User: How can an antibody grip a surface that mixes charged side chains, exposed backbone and hydrophobic patches? My target is the DNA-binding transcriptional regulator LysR from Enterobacterales.

Target: MENYPDVSITVIPQESPVLEEWLSAQRYDFGLTEHLQMPPGTEQQTLGSLNEVCVLPANHPLAQKEVLTPNDFQGQRFISLSLTDSYRQLIDSTFAEHHIERKMVMETHSASSICAMALKGIGISIVNPLTALDFHQQSAGKLALRPLSFSIPFTVSLIKPIHRPSSQLTNIFTQHLKDNFNQIKTQLIFRAVASITASEVKLQTN

Starting Fv: VH: DVQLKQSGSSLVQPSQSLSVTCTVSGFSLTEYAVHWVRQSPGKGLEWLGVIYYNDETDYNAAFISRLSITKDNSKSQVFFKMNSLQARDTAIYYCARMKPPFGSENGKDYWGQGTSVTVSS VL: DIQVTQTPSSLSASLGGKVTITCKTSQDIRQLLAWYQHKPGKGPRLLIHYASNLQPGIPSRFSGSGSGRDYSFSISNLEPEDIATYYCLQKFGPKTFGGGTKLEIK

Predicted starting complex, target first:
Amino acid sequence: MENYPDVSITVIPQESPVLEEWLSAQRYDFGLTEHLQMPPGTEQQTLGSLNEVCVLPANHPLAQKEVLTPNDFQGQRFISLSLTDSYRQLIDSTFAEHHIERKMVMETHSASSICAMALKGIGISIVNPLTALDFHQQSAGKLALRPLSFSIPFTVSLIKPIHRPSSQLTNIFTQHLKDNFNQIKTQLIFRAVASITASEVKLQTN
Amino acid sequence: DVQLKQSGSSLVQPSQSLSVTCTVSGFSLTEYAVHWVRQSPGKGLEWLGVIYYNDETDYNAAFISRLSITKDNSKSQVFFKMNSLQARDTAIYYCARMKPPFGSENGKDYWGQGTSVTVSS
Amino acid sequence: DIQVTQTPSSLSASLGGKVTITCKTSQDIRQLLAWYQHKPGKGPRLLIHYASNLQPGIPSRFSGSGSGRDYSFSISNLEPEDIATYYCLQKFGPKTFGGGTKLEIK
Repeated sequence: MENYPDVSITVIPQESPVLEEWLSAQRYDFGLTEHLQMPPGTEQQTLGSLNEVCVLPANHPLAQKEVLTPNDFQGQRFISLSLTDSYRQLIDSTFAEHHIERKMVMETHSASSICAMALKGIGISIVNPLTALDFHQQSAGKLALRPLSFSIPFTVSLIKPIHRPSSQLTNIFTQHLKDNFNQIKTQLIFRAVASITASEVKLQTN
Repeated sequence: DVQLKQSGSSLVQPSQSLSVTCTVSGFSLTEYAVHWVRQSPGKGLEWLGVIYYNDETDYNAAFISRLSITKDNSKSQVFFKMNSLQARDTAIYYCARMKPPFGSENGKDYWGQGTSVTVSS
Repeated sequence: DIQVTQTPSSLSASLGGKVTITCKTSQDIRQLLAWYQHKPGKGPRLLIHYASNLQPGIPSRFSGSGSGRDYSFSISNLEPEDIATYYCLQKFGPKTFGGGTKLEIK
């Protein structure tokens, strides 16, 4: 944006159904989503994909391990997203396949709330690596993050209305978002958490 | 009881290859990474590379063209190979299990005994 | 790779005194920096992780601080056992040791 001083950007956080209505009515240029399904009347461009990670207090016994397996979660106090969340459902089905019973001690709406609660020692959880890394840094390393021996994919996508032409400004901004995501991915790779970095992260160029 | 045992010291002629085996006990190579570090008179400590639990590797850029780290999980062995040695590569080479990344208050480093390598000119 | 400049390369100090060693990095490493002690005939010993957090069992006379690109390490109340070479290690990207600081006690 420093190269375009007469441009303004308005960011309006909205829930998926309202965002879908606004994009379909062509009120906004694009949206960012981590949902696994594309809203009707939109097109989707994947910015990147990473695996979710475990978050836990740095003094938790499991923080001495470099990778966590499904068995490590047996009997653990677990903080979850709501039952309707697609990542919650994916996590639940994965543990069911491995016959793992967690102790569900709290339910909350966001990865940020999960990280805050894990930092306080309420339980452990599985969240996207971007939020986890941010809280790890903000806590000066008191919130640990660990890769998993199994995959819970986390994908960030750009969505926009199907019938709305892209502007040059929209395309330039989109490219900056892709570059920033790649920079974050590179940082995660070099911090020796290989399962956080997907070897097949696909950045689609349209 | 975590231990890393390295193969013994060697004398290497210029342009030849170095091979060092690190045999680990008390932990599984499917659960922990193993790092390689050397200490030389001219540069002190240098991080050389790592092999992760899932066989992925990272290397120091200065060494990537001549360094290969592999492992055999069933034998609990990590294999370090470096090609095209010169006199400046004279050093003590270590394998290590380092404190886990991304937060671990009680995690520790565990170091091998070191392998002294002399490159004669 | 991230470059690390450690200063000074050597120090001489008195028993009971205080020394300070610095590391500067070529980019922000978000406090992902460790400090090591290395004595001849032994493997390196981790003293401080995450710029300022003491490892269990390390005396409180060792300390670390810093953020961004600038980091410091200090030893107070110097004892004869502190004779060693000290290194910082950045852990943000591919790991990079500083050049080391040889400490002598006169």

Reply: It must cover nonpolar surface while finding partners for the polar groups it buries. All structures and outcomes here are computed, with no experimental confirmation. H: and L: mark the antibody's heavy and light chains, target residues have no prefix, and numbering is sequential along each chain.

User: Is the prediction stronger, weaker or unchanged binding for H:tyrosine 32 to aspartate, H:proline 101 to aspartate and L:phenylalanine 92 to valine?

Reply: Much weaker, so the start remains the working design. H:Tyr32 packs against Lys65 and Glu66 and hydrogen-bonds to the Gln64 backbone; aspartate only grazes Gln64. L:Val92 loses the Gln187 contact, while H:Asp101 keeps the backbone bond to Arg146. The antibody docks differently, perhaps through losing aromatic packing.

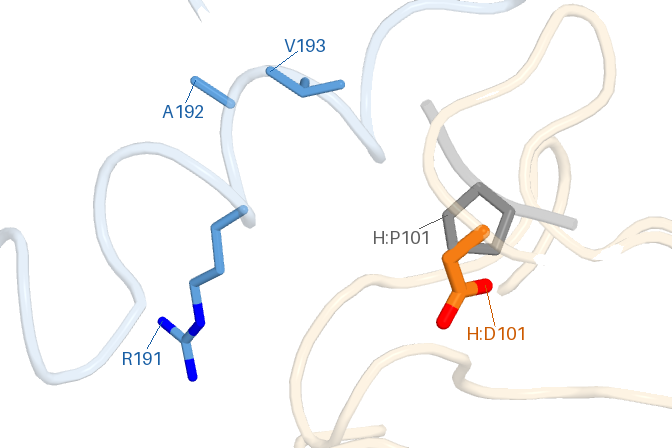
H:proline 101 to aspartate near Arg191 and Val193, with the old side chain gray, the new orange and the target blue. Throughout, dashed lines are the polar contacts of just the one model drawn; some don't hold up in repeat predictions, and the text doesn't count them.

User: Is combining H:tyrosine 52 to leucine, H:proline 101 to phenylalanine, H:glycine 103 to serine and L:tyrosine 50 to phenylalanine a downgrade?

Reply: Yes, a large predicted downgrade. Beforehand, the H:Gly103 backbone bonds to Arg146 and L:Tyr50 rests against His136, Ala140 and Gly141. The variant cannot be placed reliably, leaving the cause unclear.

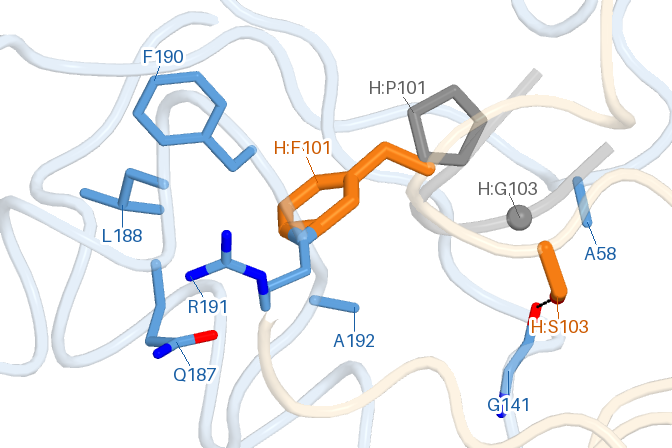
H:glycine 103 to serine and H:proline 101 to phenylalanine, with Ala58, Gly141 and Phe190.

User: Do H:aspartate 58 to phenylalanine, H:proline 100 to glycine and L:proline 94 to glutamate make a better binder?

Reply: No, predicted far worse. H:Pro100 originally touches Gln64 and Glu66, and L:Pro94 touches Phe190. Replacing both prolines may loosen their loops, but no dependable docking emerges to support that.

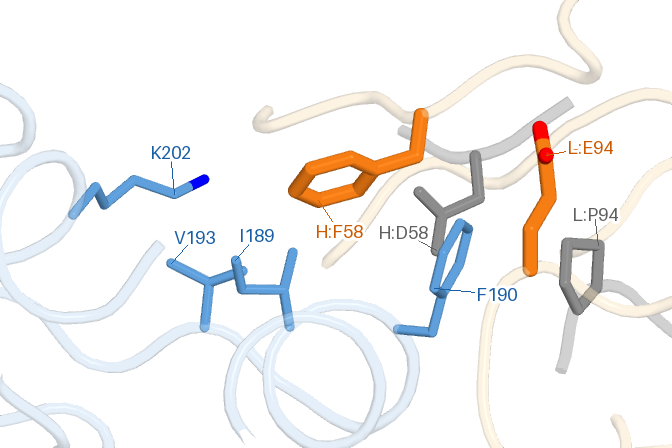
H:aspartate 58 to phenylalanine and L:proline 94 to glutamate, with Ile189 and Phe190.

User: Is binding preserved with H:glutamate 56 to aspartate, H:phenylalanine 102 to tyrosine and L:arginine 30 to isoleucine?

Reply: No, predicted binding is reduced. H:Phe102 sits among Leu133, His136, Leu145 and Arg191, where an added hydroxyl may be awkward to bury. In the rearranged complex, tyrosine meets Ala194 instead, L:30 trades Gln137 for Pro147, and H:56 still lacks a steady partner.

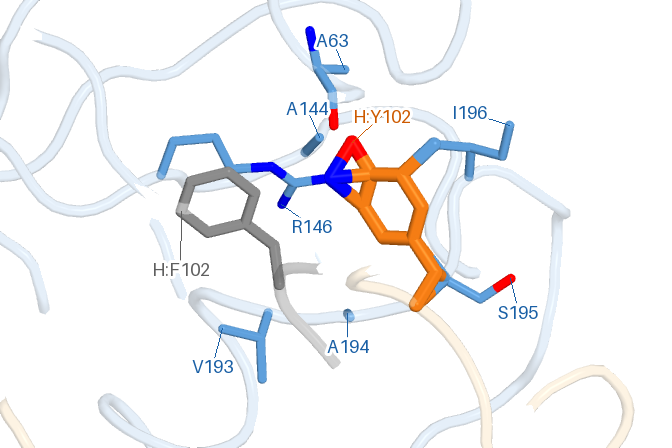
H:phenylalanine 102 to tyrosine, overlaid near Arg146 and Ala194.

User: Should I avoid H:glutamate 31 to glutamine, H:alanine 33 to tyrosine and H:glutamate 105 to leucine?

Reply: No, together they boost predicted binding, giving a new working design. Where glutamate only brushes the target, H:Gln31 hydrogen-bonds to Lys65, Asp72 and the backbone of Glu66 and Val67. A neutral amide probably suits the acidic Asp72 better. H:Tyr33 trades a backbone bond to Glu66 for packing, and H:Leu105 keeps the contacts with Ala58 and Asn59. No edit earns sole credit.

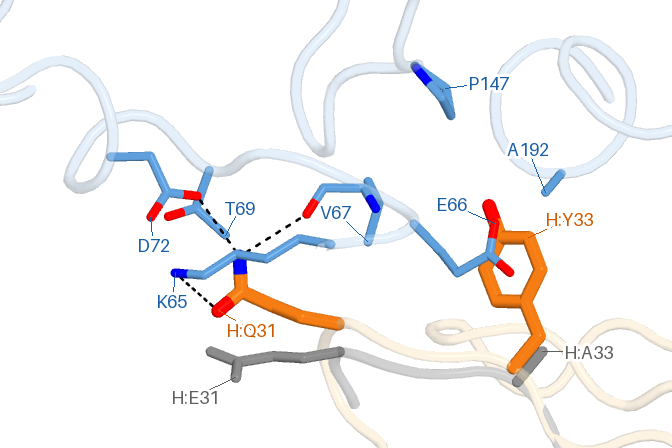
H:glutamate 31 to glutamine and H:alanine 33 to tyrosine, with Lys65, Glu66 and Asp72.

User: How would you sort H:glutamine 31 to glutamate, H:tyrosine 33 to alanine and H:leucine 105 to tyrosine: stronger, weaker or unchanged?

Reply: Predicted much weaker. H:Glu31 forms a salt bridge with Lys65 but brings negative charge close to Asp72, which plausibly repels it. H:Ala33 replaces ring packing on Glu66 with a backbone bond, and H:Tyr105 loses the backbone bond to Ala58.

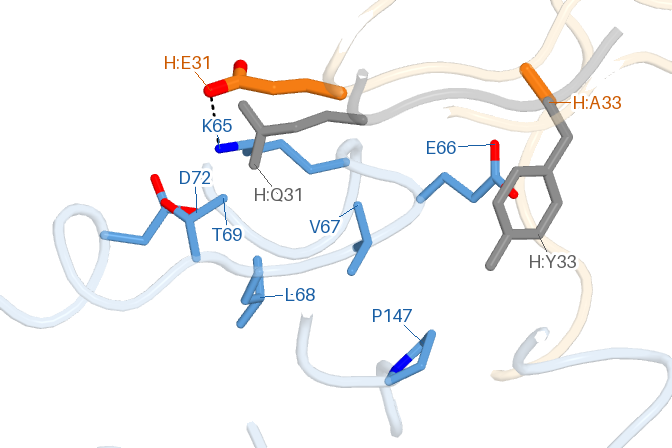
H:glutamine 31 to glutamate and H:tyrosine 33 to alanine, with Lys65, Glu66 and Asp72.

User: Would H:tyrosine 33 to alanine, H:aspartate 58 to asparagine and L:arginine 30 to isoleucine be a step down?

Reply: Yes, a steep one in the predictions. In the working design H:Asp58 forms a salt bridge with Arg191, which neutral asparagine cannot keep. Packing from H:33 to Glu66 and L:30 to Leu133 also disappears, and H:Gln31 releases Lys65 as the antibody shifts.

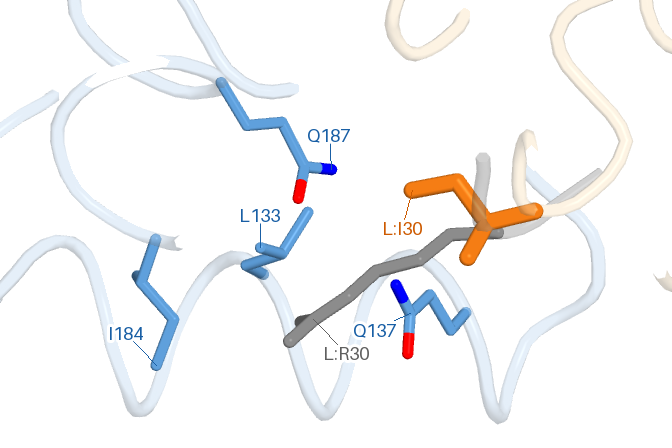
L:arginine 30 to isoleucine, with Leu133 and Gln137.

User: Is the variant with H:tyrosine 32 to phenylalanine, H:tyrosine 52 to lysine and L:arginine 30 to tyrosine predicted to bind better?

Reply: No, predicted far worse. L:Tyr30 merely skims Gln137, where arginine packs against both it and Leu133. H:Phe32 retains Gln64 and Lys65, and H:52 has no steady contact either way. The antibody shifts, but these contacts hardly explain so large a drop.

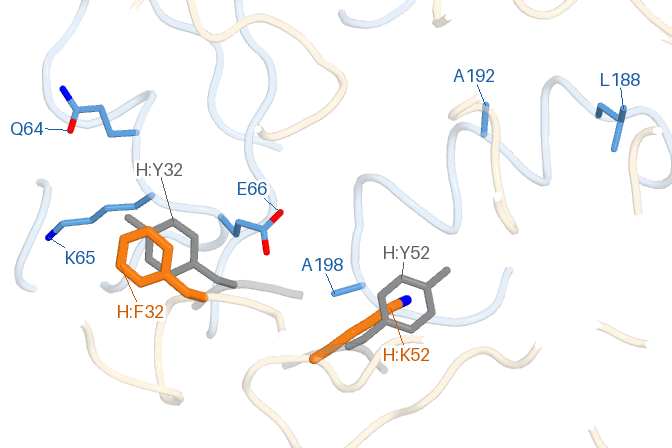
H:tyrosine 32 to phenylalanine and H:tyrosine 52 to lysine, with Gln64, Lys65 and Ala192.

User: Does binding hold up with H:tyrosine 32 to phenylalanine, H:glycine 103 to tyrosine and L:glycine 93 to phenylalanine?

Reply: No, predicted binding falls sharply. H:Gly103 holds its backbone against Arg146, possibly leaving no room for a ring. The variant's placement is too uncertain to tell.

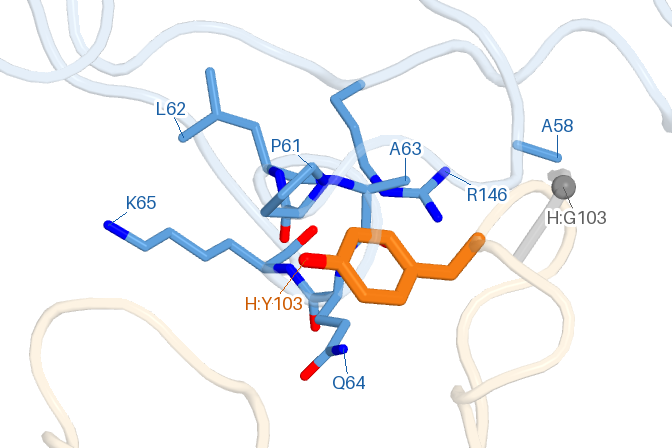
H:glycine 103 to tyrosine, overlaid on the earlier complex near Ala63 and Arg146.

User: Should H:tyrosine 32 to arginine, H:tyrosine 52 to arginine, H:aspartate 58 to leucine and H:serine 104 to lysine be avoided?

Reply: Yes, modelled binding drops greatly. The set removes Arg191's salt-bridge partner and adds three positive charges facing a site containing Lys65, Arg146 and Arg191. Repulsion is plausible, though there is no trustworthy complex to inspect.

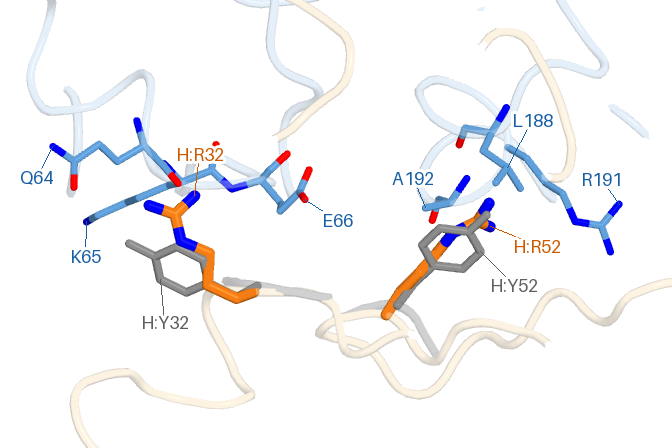
H:tyrosine 32 to arginine and H:tyrosine 52 to arginine, overlaid near Lys65 and Arg191.

User: Stronger, weaker or unchanged: H:proline 101 to arginine, H:phenylalanine 102 to tryptophan and H:glycine 103 to aspartate?

Reply: Much weaker, by prediction. H:Asp103 gains a salt bridge with Arg146, and H:Trp102 still packs against His136 and Leu145. However, the backbone bonds from H:102, H:103 and H:105 vanish, suggesting that the loop's fit matters more than an extra charge pair.

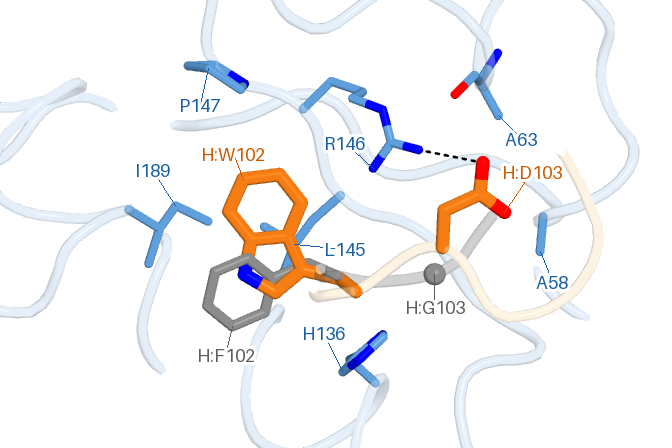
H:phenylalanine 102 to tryptophan and H:glycine 103 to aspartate, with His136, Leu145 and Arg146.

User: Do H:threonine 30 to methionine, H:tyrosine 32 to tryptophan and H:tyrosine 33 to asparagine amount to a downgrade?

Reply: Yes, a predicted downgrade. The antibody settles differently: H:32 and H:33 both meet Gln64, abandoning Lys65 and Glu66, while H:30 brushes Pro61 instead of Val67. The paired tyrosines may align this loop better.

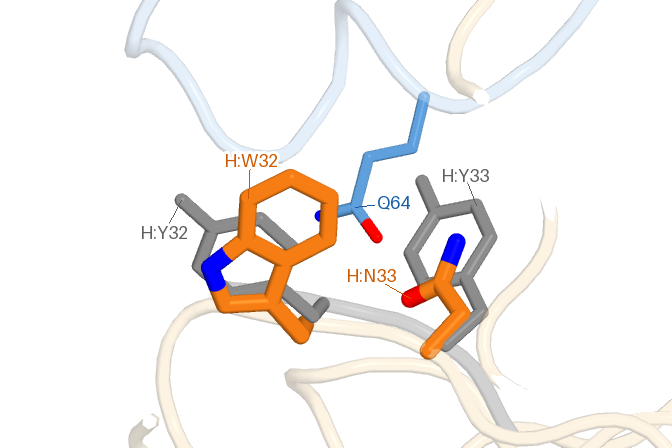
H:tyrosine 33 to asparagine and H:tyrosine 32 to tryptophan, overlaid near Gln64.

User: Is binding better with H:phenylalanine 102 to leucine, L:glutamine 31 to arginine, L:asparagine 53 to threonine and L:phenylalanine 92 to tyrosine?

Reply: Yes, predicted better, and all four enter the working design. H:Leu102 keeps the packing against Leu133, His136 and Leu145, retains both backbone bonds and adds Val193, so this pocket apparently needs no aromatic ring. L:Tyr92 exchanges Gln187 packing for a backbone bond with Ala192. L:Arg31 and L:Thr53 make no lasting contact, and individual contributions remain unresolved.

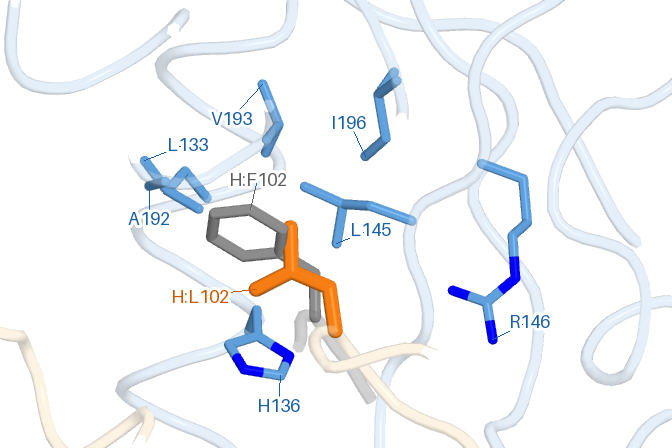
H:phenylalanine 102 to leucine, with Leu133, His136, Leu145 and Val193.

User: Is binding preserved after H:tyrosine 53 to glutamine, H:proline 101 to serine and L:arginine 30 to isoleucine?

Reply: Preserved and improved in the predictions, so this becomes the working design. H:Gln53 keeps Val67, leaves Ser149 and hydrogen-bonds to the Thr197 backbone, while neighbouring H:Asn54 gains a bond to the Ile196 backbone. Pairing these exposed groups may explain the gain. H:Ser101 has no steady partner, and L:Ile30 touches Gln137 without arginine's hydrogen bond. That isoleucine also appears in two losing variants, so its own effect is unclear.

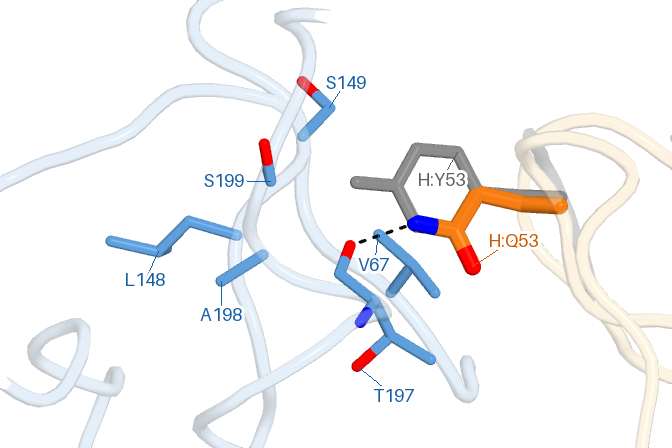
H:tyrosine 53 to glutamine, with Val67, Ser149 and Thr197.

User: Should I steer clear of H:aspartate 58 to glycine, H:proline 100 to leucine and L:proline 94 to leucine?

Reply: Yes, expected binding drops steeply. Beforehand, H:Asp58 pairs with Arg191, H:Pro100 lies against Glu66 and Arg146, and L:Pro94 meets Leu188. Lost charge pairing and loop rigidity could both matter, but the new contacts cannot be assigned reliably.

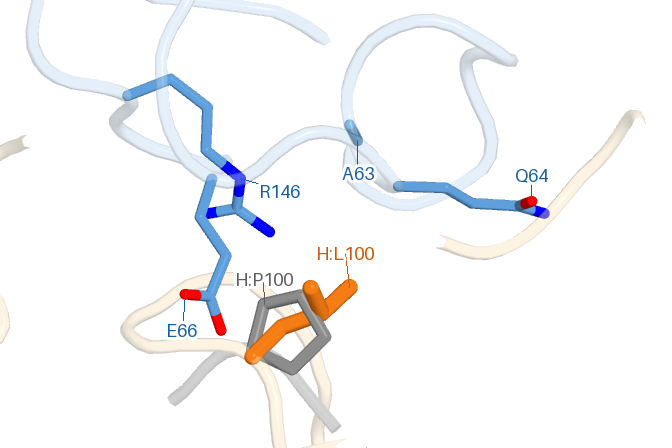
H:proline 100 to leucine, with Glu66 and Arg146.

User: Which bin fits H:leucine 102 to aspartate, H:serine 104 to lysine and H:leucine 105 to histidine: stronger, weaker or unchanged?

Reply: Predicted weaker. H:Asp102 bonds to His136 and pairs with Arg146, but gives up Leu145, Ile189 and its backbone bonds. H:His105 leaves Ala58 and Asn59 for Gln64, H:Lys104 stays peripheral, and H:Gln31 loses contacts as the antibody shifts. The new polar interactions apparently cannot compensate.

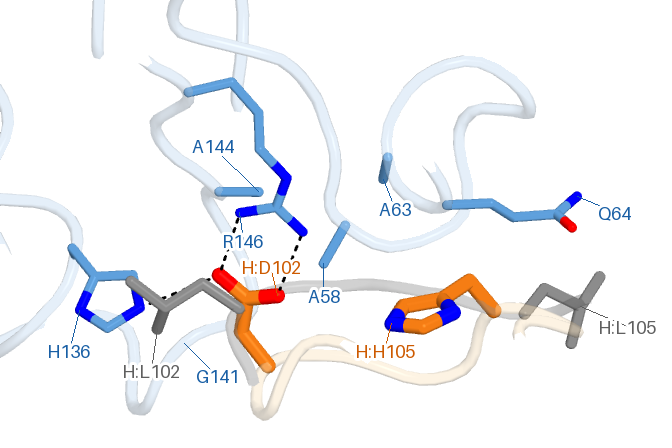
H:leucine 102 to aspartate and H:leucine 105 to histidine, overlaid near Gln64, His136 and Arg146.

User: Which design comes out best, and what does this target want?

Reply: The working design carrying H:Gln31, H:Tyr33, H:Gln53, H:Ser101, H:Leu102, H:Leu105, L:Ile30, L:Arg31, L:Thr53 and L:Tyr92 is predicted to bind far better than the start, with a confidently modelled interface.

Final sequence: VH: DVQLKQSGSSLVQPSQSLSVTCTVSGFSLTQYYVHWVRQSPGKGLEWLGVIYQNDETDYNAAFISRLSITKDNSKSQVFFKMNSLQARDTAIYYCARMKPSLGSLNGKDYWGQGTSVTVSS VL: DIQVTQTPSSLSASLGGKVTITCKTSQDIIRLLAWYQHKPGKGPRLLIHYASTLQPGIPSRFSGSGSGRDYSFSISNLEPEDIATYYCLQKYGPKTFGGGTKLEIK

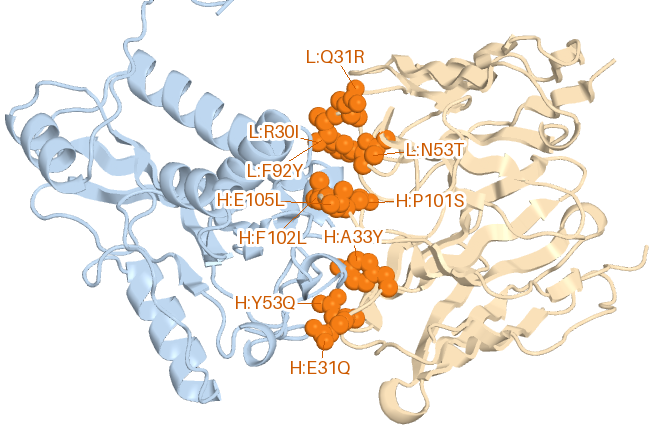
The final complex, with the target pale blue, the binder pale orange and side chains differing from the start as orange spheres.

Because the edits come in groups, preferences at single positions are inferences. The predictions favor a neutral amide at H:31 beside Asp72, tyrosines at H:32 and H:33 along Gln64 to Val67, and amides at H:53 and H:54 for the backbone of Thr197 and Ile196. They favor an acid at H:58 opposite Arg191 and a moderately sized hydrophobe at H:102 against His136 and Leu145, with glycine at H:103 and leucine at H:105 keeping backbone bonds to Arg146 and Ala58. L:Tyr92 and L:Pro94 cover the nonpolar patch around Leu188.

They disfavor variants that replace H:Pro100 and L:Pro94, add several positive charges to the heavy-chain loops, put an acid beside Asp72, or trade the backbone bonds around H:102 for a salt bridge.